Scientist: The target is a helix-turn-helix domain protein from Bacteroidales: MKSPIELYVSKKAKEHRLAKGWSLRYLADCMNVSHTFIKNIEDPESDKAYNLDHINMLAKVFECKISDLLPTYPLD

The starting binder is an antibody Fv: VH: QVQLVQSGAEVKKPGASVKVSCKASGYTFTRFNINWVRQAPGQGLEWMGEINKVLDRLYYDEKFQGRVTMTRDTSISTAYMELSRLRSDDTAVYYCARPYRPPQRALAYWGQGTTVTVSS VL: DIQMTQSPSFLSASVGDRVTITCRASQSIDNFLAWYQQKPEKAPKRLIYKATTLSSGVPSRFSGSGSGTEFTLTISSLQPEDFATYYCQQYDGRLRTFGQGTKLEIK

Folding the sequences together gives this model.
């Protein structure tokens, strides 16, 4: 099970991906990971989550702030 | 109105290089990556690649490995494709193309094409 | 790399005919498939994107179907201006691949 903050990041990254019209494979190619890795992270029932290095790369790839992918305040 | 205007026809000898330009207007140039597509006489469309300057990566068909460079000059809203070590089978019309606005990525706007002829 | 196989390569038909062109992907591309029309000495024109969505200004006699690995373009009643070459293109990953093309000619 992903933690609340892991779910938040997965959801935010998916929103950015969809807004750009990118497939799972497209984002995976940008991040140099497998498309299955992205698929599992976007599955809320999976225990796979983005780590801090992934979040940094997501911000580069999406051309957004790292803070755009994180909650402003702690989650419970 | 989105427009892509390409440089004029080129005649080259085998072994030379060619650099085709694509000047964009009618949109914010840095928001979209220009794609390059070619078409040999009587043949189908062949996607060549695109460059993502933010990632400093060139995404291209492997058949152009080591021969293709794609660049851009944002100050004049112009993209470039350079193909080196030309062969006769590189004779083609070369198009630049831009995807439609997000969330769509299918190529929607095309330049008029640049004919490159490679002959001895 | 994802291969796109288009069939038939050549099609002869009459005005008013219903025609179908098929495109197969070597692996699943979900719905990231576009169809293009190209007339001689002109740049391609996008007809359909996301496998089934008609581009603005494209007549409703054009339709697309399919997902995953098999896709079709259908023209329900051929018009004189529809004689052209048709291409599918996958755009699932960073790499894009065109099919070989289908030339549609007057019978």
């Amino acid at each position: 099970m992903k933690s609340p903050i892991e779910l938040y990041v997965s959801k935010k990254a998916k929103e950015h991906r969809l807004a750009k019209g990118w497939s799972l494979r497209y984002l995976a190619d940008c991040m140099n990971v497998s498309h299955t890795f992205i698929k599992n992270i976007e599955d809320p029932e999976s225990d796979k989550a983005y780590n801090l290095d992934h979040i940094n790369m997501l911000a580069k790839v999406f051309e957004c702030k790292i803070s755009d992918l994180l909650p402003t305040y702690p989650l419970d | 109105q989105v427009q892509l205007v390409q440089s004029g026809a080129e005649v080259k000898k085998p072994g030379a290089s060619v650099k085709v330009s694509c000047k964009a207007s009618g949109y914010t140039f840095t928001r979209f990556n220009i794609n390059w597509v070619r078409q040999a006489p009587g043949q189908g469309l062949e996607w060549m690649g695109e460059i993502n300057k933010v990632l400093d990566r060139l995404y291209y068909d492997e058949k152009f490995q080591g021969r293709v460079t794609m660049t851009r000059d944002t100050s004049i809203s112009t993209a470039y494709m350079e193909l080196s070590r030309l062969r006769s089978d590189d004779t083609a019309v070369y198009y630049c193309a831009r995807p439609y606005r997000p969330p769509q990525r299918a190529l929607a706007y095309w330049g008029q094409g640049t004919t490159v002829t490679v002959s001895s | 790399d994802i291969q796109m196989t288009q069939s038939p390569s050549f099609l002869s038909a009459s005005v008013g005919d219903r025609v179908t062109i098929t495109c197969r992907a070597s692996q699943s591309i979900d719905n990231f498939l576009a169809w293009y029309q190209q007339k001689p000495e002109k740049a391609p024109k996008r007809l359909i994107y996301k496998a089934t969505t008609l581009s603005s200004g494209v007549p409703s006699r054009f339709s697309g179907s399919g997902s995953g690995t098999e896709f079709t373009l259908t023209i329900s009643s051929l018009q004189p201006e529809d004689f052209a070459t048709y291409y599918c293109q996958q755009y699932d990953g960073r790499l894009r691949t065109f099919g070989q093309g289908t030339k549609l000619e007057i019978k």

Where do they meet?

Colleague: At a largely helical patch. Numbering is sequential along each chain, with H: and L: marking the antibody's heavy and light chains and no prefix for the target. The light chain covers W22, S23, R25, Y26, D29 and C30, and the heavy chain shares some of these while reaching K20, G21, V61 and E63. All structures and outcomes here are model predictions, so experiments might show something different.

Scientist: For binding, is R to E at position L:94 an upgrade or a downgrade?

Colleague: A predicted downgrade. L:R94, in CDR-L3, hydrogen-bonds to Y26, lies against Y26, D29 and C30, and makes a backbone hydrogen bond to D29. The glutamate design cannot be placed reliably, so repulsion from the acidic D29 is only a guess.

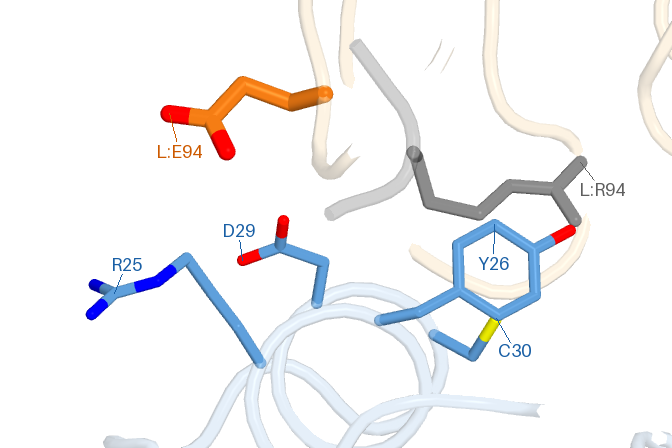
R to E at position L:94, with the old side chain gray, the new one orange, and target R25, Y26, D29 and C30 blue. Only one of the repeated predictions is pictured each time, with dashes for its possible hydrogen bonds; the text follows the consensus of the predictions, so the two can differ.

Scientist: Is V to Q at position H:54 tolerated without loss of affinity?

Colleague: No, predicted affinity drops. H:V54, in CDR-H2, rests against E63. Glutamine is longer and more polar, but there is no dependable structure to show where it goes.

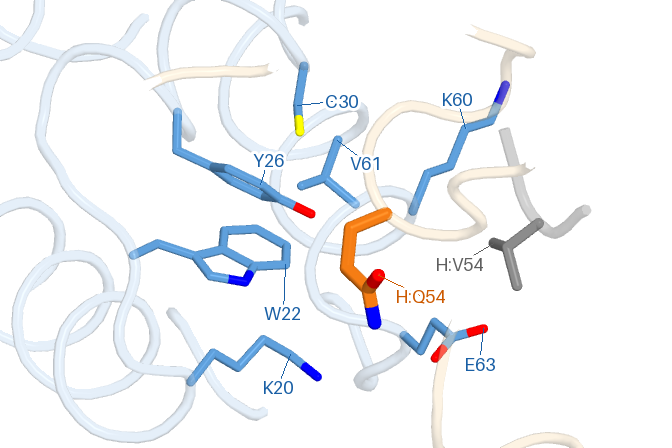
V to Q at position H:54, overlaid on the earlier pose, near target C30, K60, V61 and E63.

Scientist: What's the binding outcome of V to K at position H:54?

Colleague: A computed reduction. Lysine might seem a natural partner for E63, though the target's positive K60 is also nearby. The binding arrangement is too uncertain to tell what replaces valine's contact.

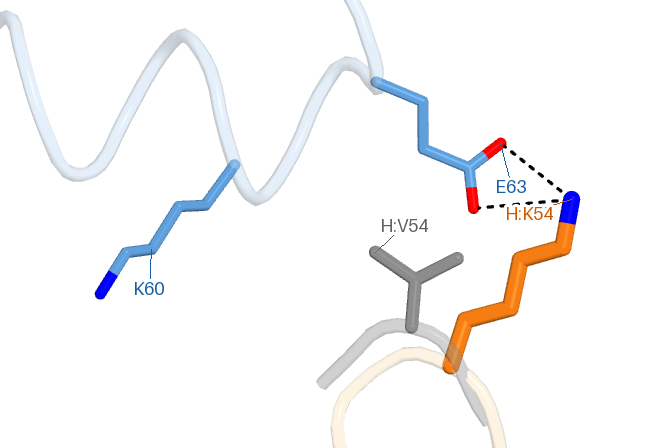
V to K at position H:54, near target K60 and E63.

Scientist: Does F to M at position L:32 make a stronger binder than the best design so far?

Colleague: No, it is predicted to be weaker. L:F32, in CDR-L1, sits against W22 and S23. Flexible methionine may fit there less neatly, but its placement is unresolved. The starting design stays ahead.

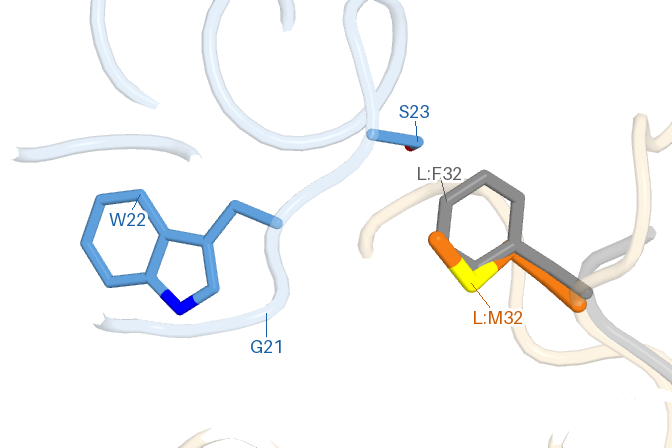
F to M at position L:32, beside target G21, W22 and S23.

Scientist: Does R to V at position L:94 compromise recognition of the target?

Colleague: No, modelled recognition improves greatly. Valine keeps the packing against Y26 and D29 and the backbone hydrogen bond to D29. The hydrogen bond to Y26 and the C30 contact disappear, as does L:S28's backbone bond to R25. A compact nonpolar group may suit Y26's ring better than a long, charged one, despite the lost bonds. This mutation carries forward.

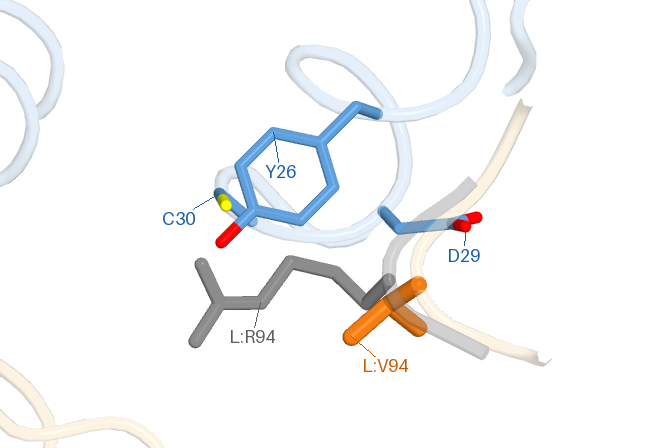
R to V at position L:94, with target Y26, D29 and C30.

Scientist: Is D to Y at position L:30 a step up or down for binding?

Colleague: A large step down in the predictions. Neither residue at this CDR-L1 position touches the target consistently. Elsewhere, H:L55 loses contact with K60, but that hardly explains so large a drop.

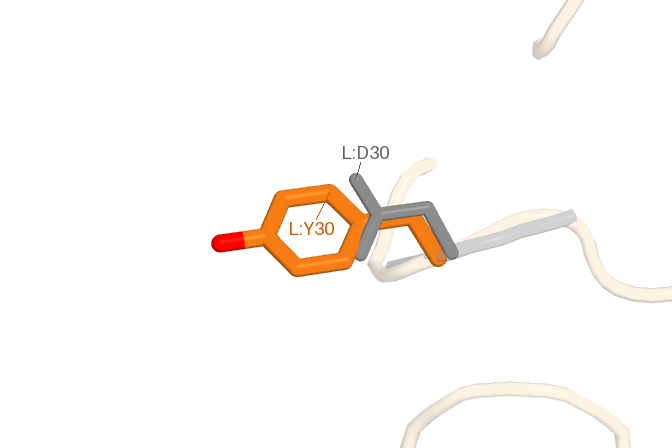
D to Y at position L:30, with no target residue close enough to draw.

Scientist: Can the binder take N to F at position H:33 without losing affinity?

Colleague: No, computed affinity falls sharply. Both residues only graze Y26 from CDR-H1, so target contacts leave this unexplained. The bulky ring might disturb neighbouring antibody loops.

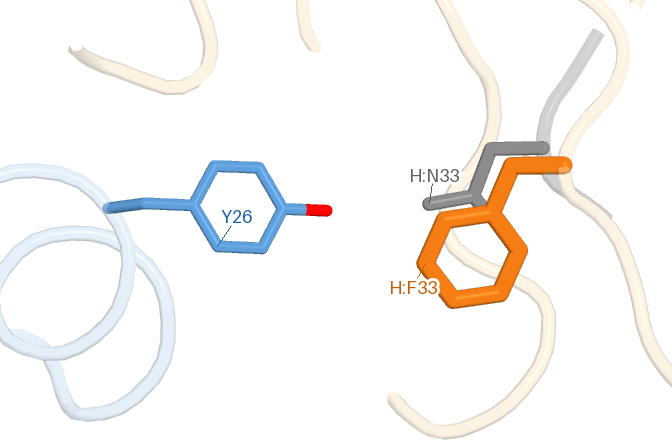
N to F at position H:33, near target Y26.

Scientist: What happens to binding with G to V at position L:93?

Colleague: It is expected to weaken. L:G93, in CDR-L3, skims S23, R25, Y26 and D29. Valine packs against R25, and H:R105 gains a hydrogen bond to the backbone of G21. Glycine's small size or backbone freedom may be worth more than those additions.

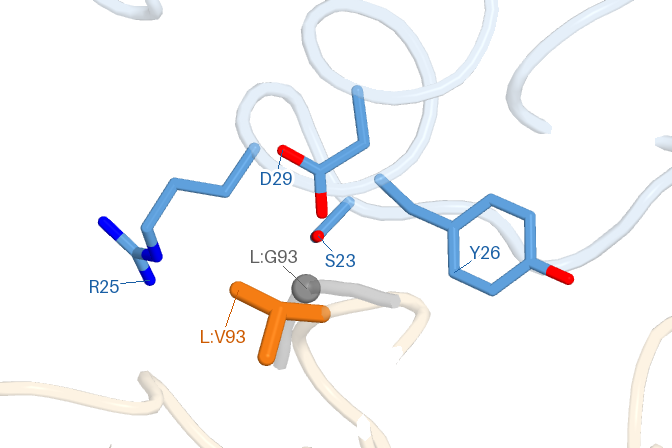
G to V at position L:93, with target S23, R25, Y26 and D29.

Scientist: Does F to P at position L:32 give stronger binding than the best design so far?

Colleague: No, predicted binding is about equivalent, so phenylalanine stays. Proline gives up the contacts with W22 and S23. Meanwhile H:P103 replaces H:P102 against K20, and H:R105 leaves W22. The aromatic ring seems dispensable, though the contacts don't explain why proline is tolerated when methionine isn't.

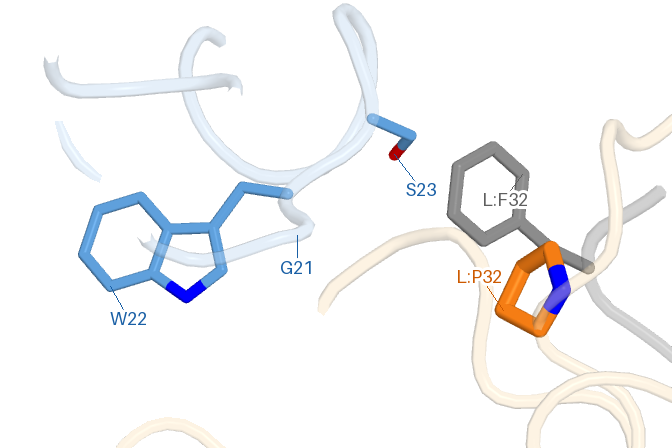
F to P at position L:32, beside target G21, W22 and S23.

Scientist: Does P to D at position H:103 impair recognition?

Colleague: No, predicted recognition improves. In CDR-H3, proline only brushes the target from L18 to G21. Aspartate packs against K20, forms a salt bridge with it and makes a backbone hydrogen bond to W22. These gains plausibly outweigh its closeness to the negative E63 and two lost contacts, H:V54 with K60 and H:P102 with K20. H:D103 joins L:V94 in the best design so far.

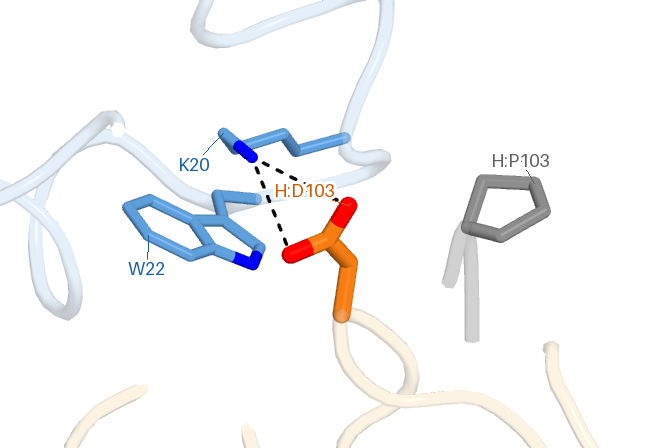
P to D at position H:103, with the old binder overlaid on the new pose, beside target K20 and W22.

Scientist: Is G to W at position L:93 a binding upgrade or downgrade?

Colleague: A large predicted downgrade. No trustworthy bound structure emerges. Since even glycine brushes the target here, there is probably too little room for tryptophan.

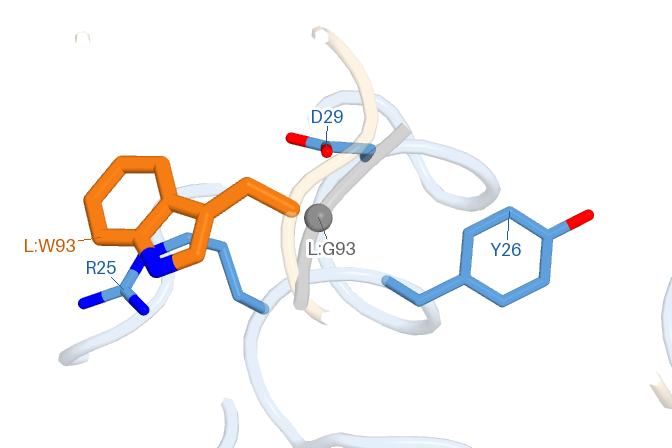
G to W at position L:93, overlaid on the earlier pose, near target R25, Y26 and D29.

Scientist: Is affinity preserved with D to V at position H:103?

Colleague: No, modelled affinity is much lower. Valine retains the K20 packing and the backbone bond to W22 but cannot form the salt bridge. H:R105 also loses W22, while L:Q27 gains a hydrogen bond to R25. Taken with proline's result, this suggests that the negative charge is what matters.

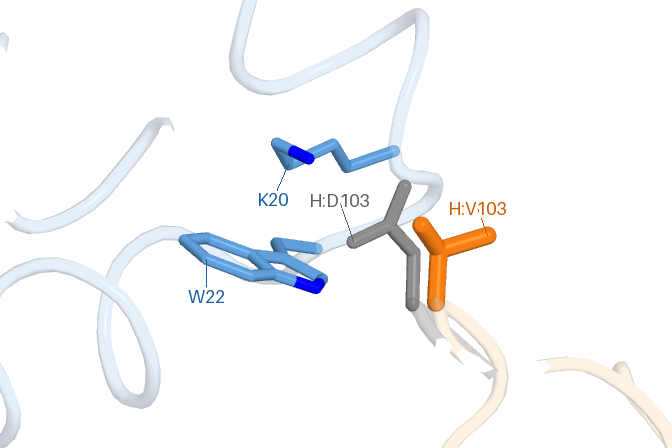
D to V at position H:103, beside target K20 and W22.

Scientist: What's the binding outcome of V to N at position L:94?

Colleague: A large computed reduction. Asparagine keeps both the packing and the backbone bond with D29, but no longer rests on Y26. It is close to valine in size, so compactness alone seems insufficient without a nonpolar surface for that ring.

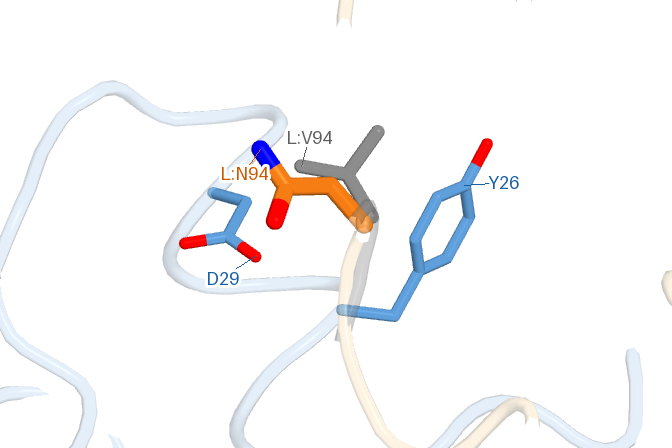
V to N at position L:94, with target Y26 and D29.

Scientist: Is the design with Y to K at position H:59 a stronger binder than the best so far?

Colleague: No, it is modelled as weaker. H:Y59, in CDR-H2, hydrogen-bonds to the backbone of D29. Lysine finds no lasting contact, and H:R105 loses its packing with W22. Tyrosine's rigid ring probably holds its hydroxyl where a flexible lysine tip does not stay.

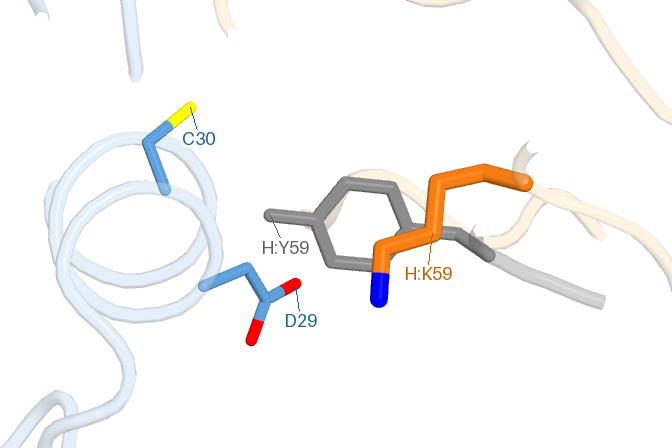
Y to K at position H:59, near target D29 and C30.

Scientist: Does L to I at position H:58 compromise recognition?

Colleague: No, recognition is predicted to improve. Neither side chain has a stable target contact, but nearby H:V54 gains packing against C30. Isoleucine branches closer to the backbone and may adjust how CDR-H2 sits, which would make the benefit indirect. This mutation is kept too.

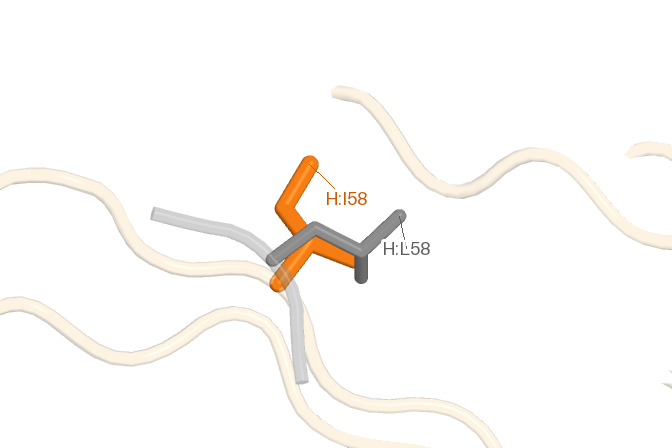
L to I at position H:58, with no target residue close enough to draw.

Scientist: For binding, is R to L at position H:105 an upgrade or a downgrade?

Colleague: A computed downgrade. Both residues lean on Y26 from CDR-H3, but with leucine, H:V54 loses C30. Arginine's reach or charge may help seat the heavy chain, although the local contact doesn't show how.

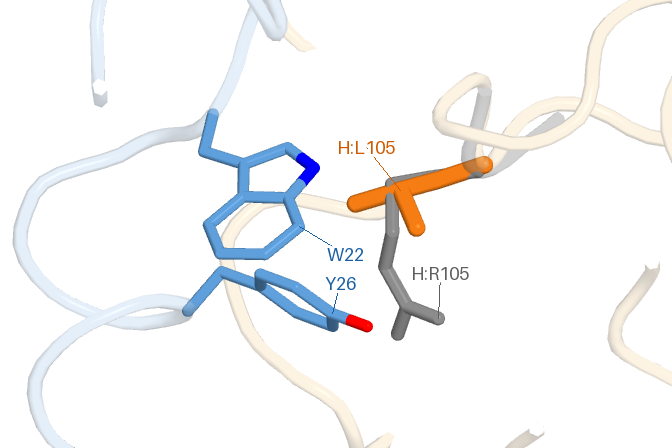
R to L at position H:105, beside target W22 and Y26.

Scientist: Is V to S at position H:54 tolerated without loss of affinity?

Colleague: No, expected affinity declines. Valine by now nestles against C30 and V61, whereas serine merely grazes K60 and V61. Glutamine and lysine also fare worse than valine, so this spot appears to prefer a nonpolar side chain.

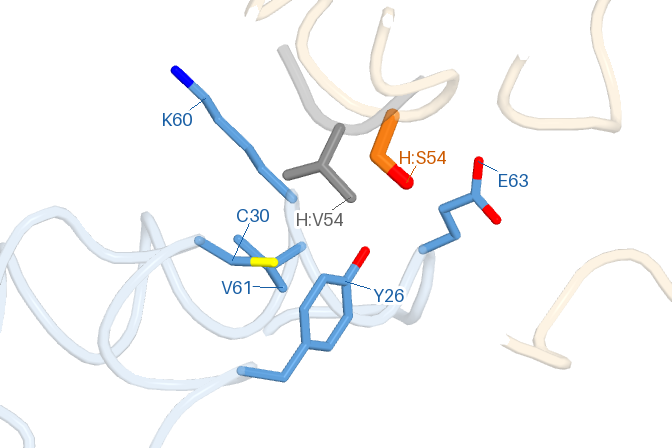
V to S at position H:54, near target C30, K60, V61 and E63.

Scientist: What does G to P at position L:93 do to binding?

Colleague: It brings a large predicted reduction. Proline presses against R25 where glycine makes only light contact, while H:V54 loses C30 and H:L55 loses M57. As with valine and tryptophan, added bulk or reduced backbone freedom may distort the fit.

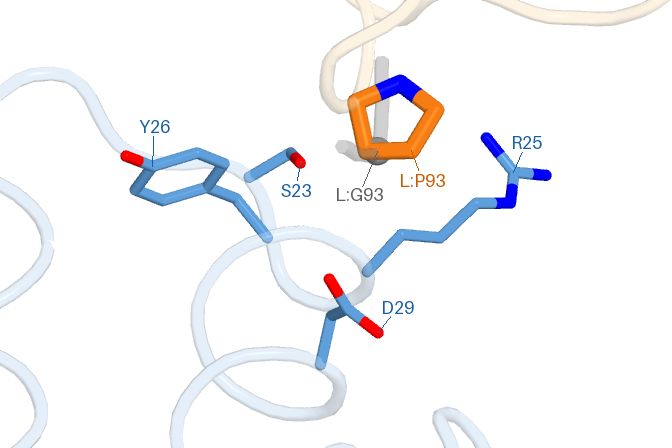
G to P at position L:93, with target S23, R25, Y26 and D29.

Scientist: Which design is best overall?

Colleague: The one combining L:V94, H:D103 and H:I58. It is predicted to bind far better than the start, with a confidently modelled interface. Its sequence is: VH: QVQLVQSGAEVKKPGASVKVSCKASGYTFTRFNINWVRQAPGQGLEWMGEINKVLDRIYYDEKFQGRVTMTRDTSISTAYMELSRLRSDDTAVYYCARPYRPDQRALAYWGQGTTVTVSS VL: DIQMTQSPSFLSASVGDRVTITCRASQSIDNFLAWYQQKPEKAPKRLIYKATTLSSGVPSRFSGSGSGTEFTLTISSLQPEDFATYYCQQYDGVLRTFGQGTKLEIK

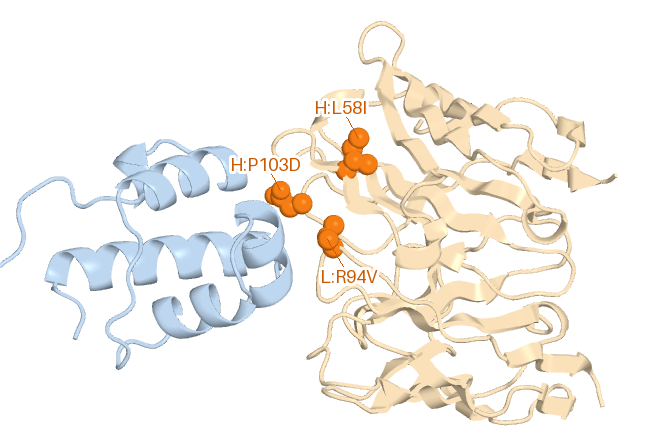
The whole final complex, with the target pale blue, the binder pale orange and side chains that differ from the start as orange spheres.

Scientist: So what does this target want from a binder?

Colleague: The predictions favor compact nonpolar side chains at L:94, against Y26 and D29, and at H:54, against C30 and V61. They favor aspartate at H:103 to pair with K20, tyrosine at H:59 to reach the D29 backbone, and arginine at H:105 against Y26, with H:I58 apparently helping indirectly.

The modelled interface also includes salt bridges from L:D92 to R25 and H:K53 to E63, a hydrogen bond from H:N52 to Y26, and H:L55 against M57 and K60, though no mutation probes those positions. L:F32 covers W22 and S23, where proline does about as well and methionine does worse.

The predictions argue against polar or charged replacements at L:94 and H:54, against aromatic rings at L:30 and H:33, and against giving up the glycine at L:93, even for an extra contact.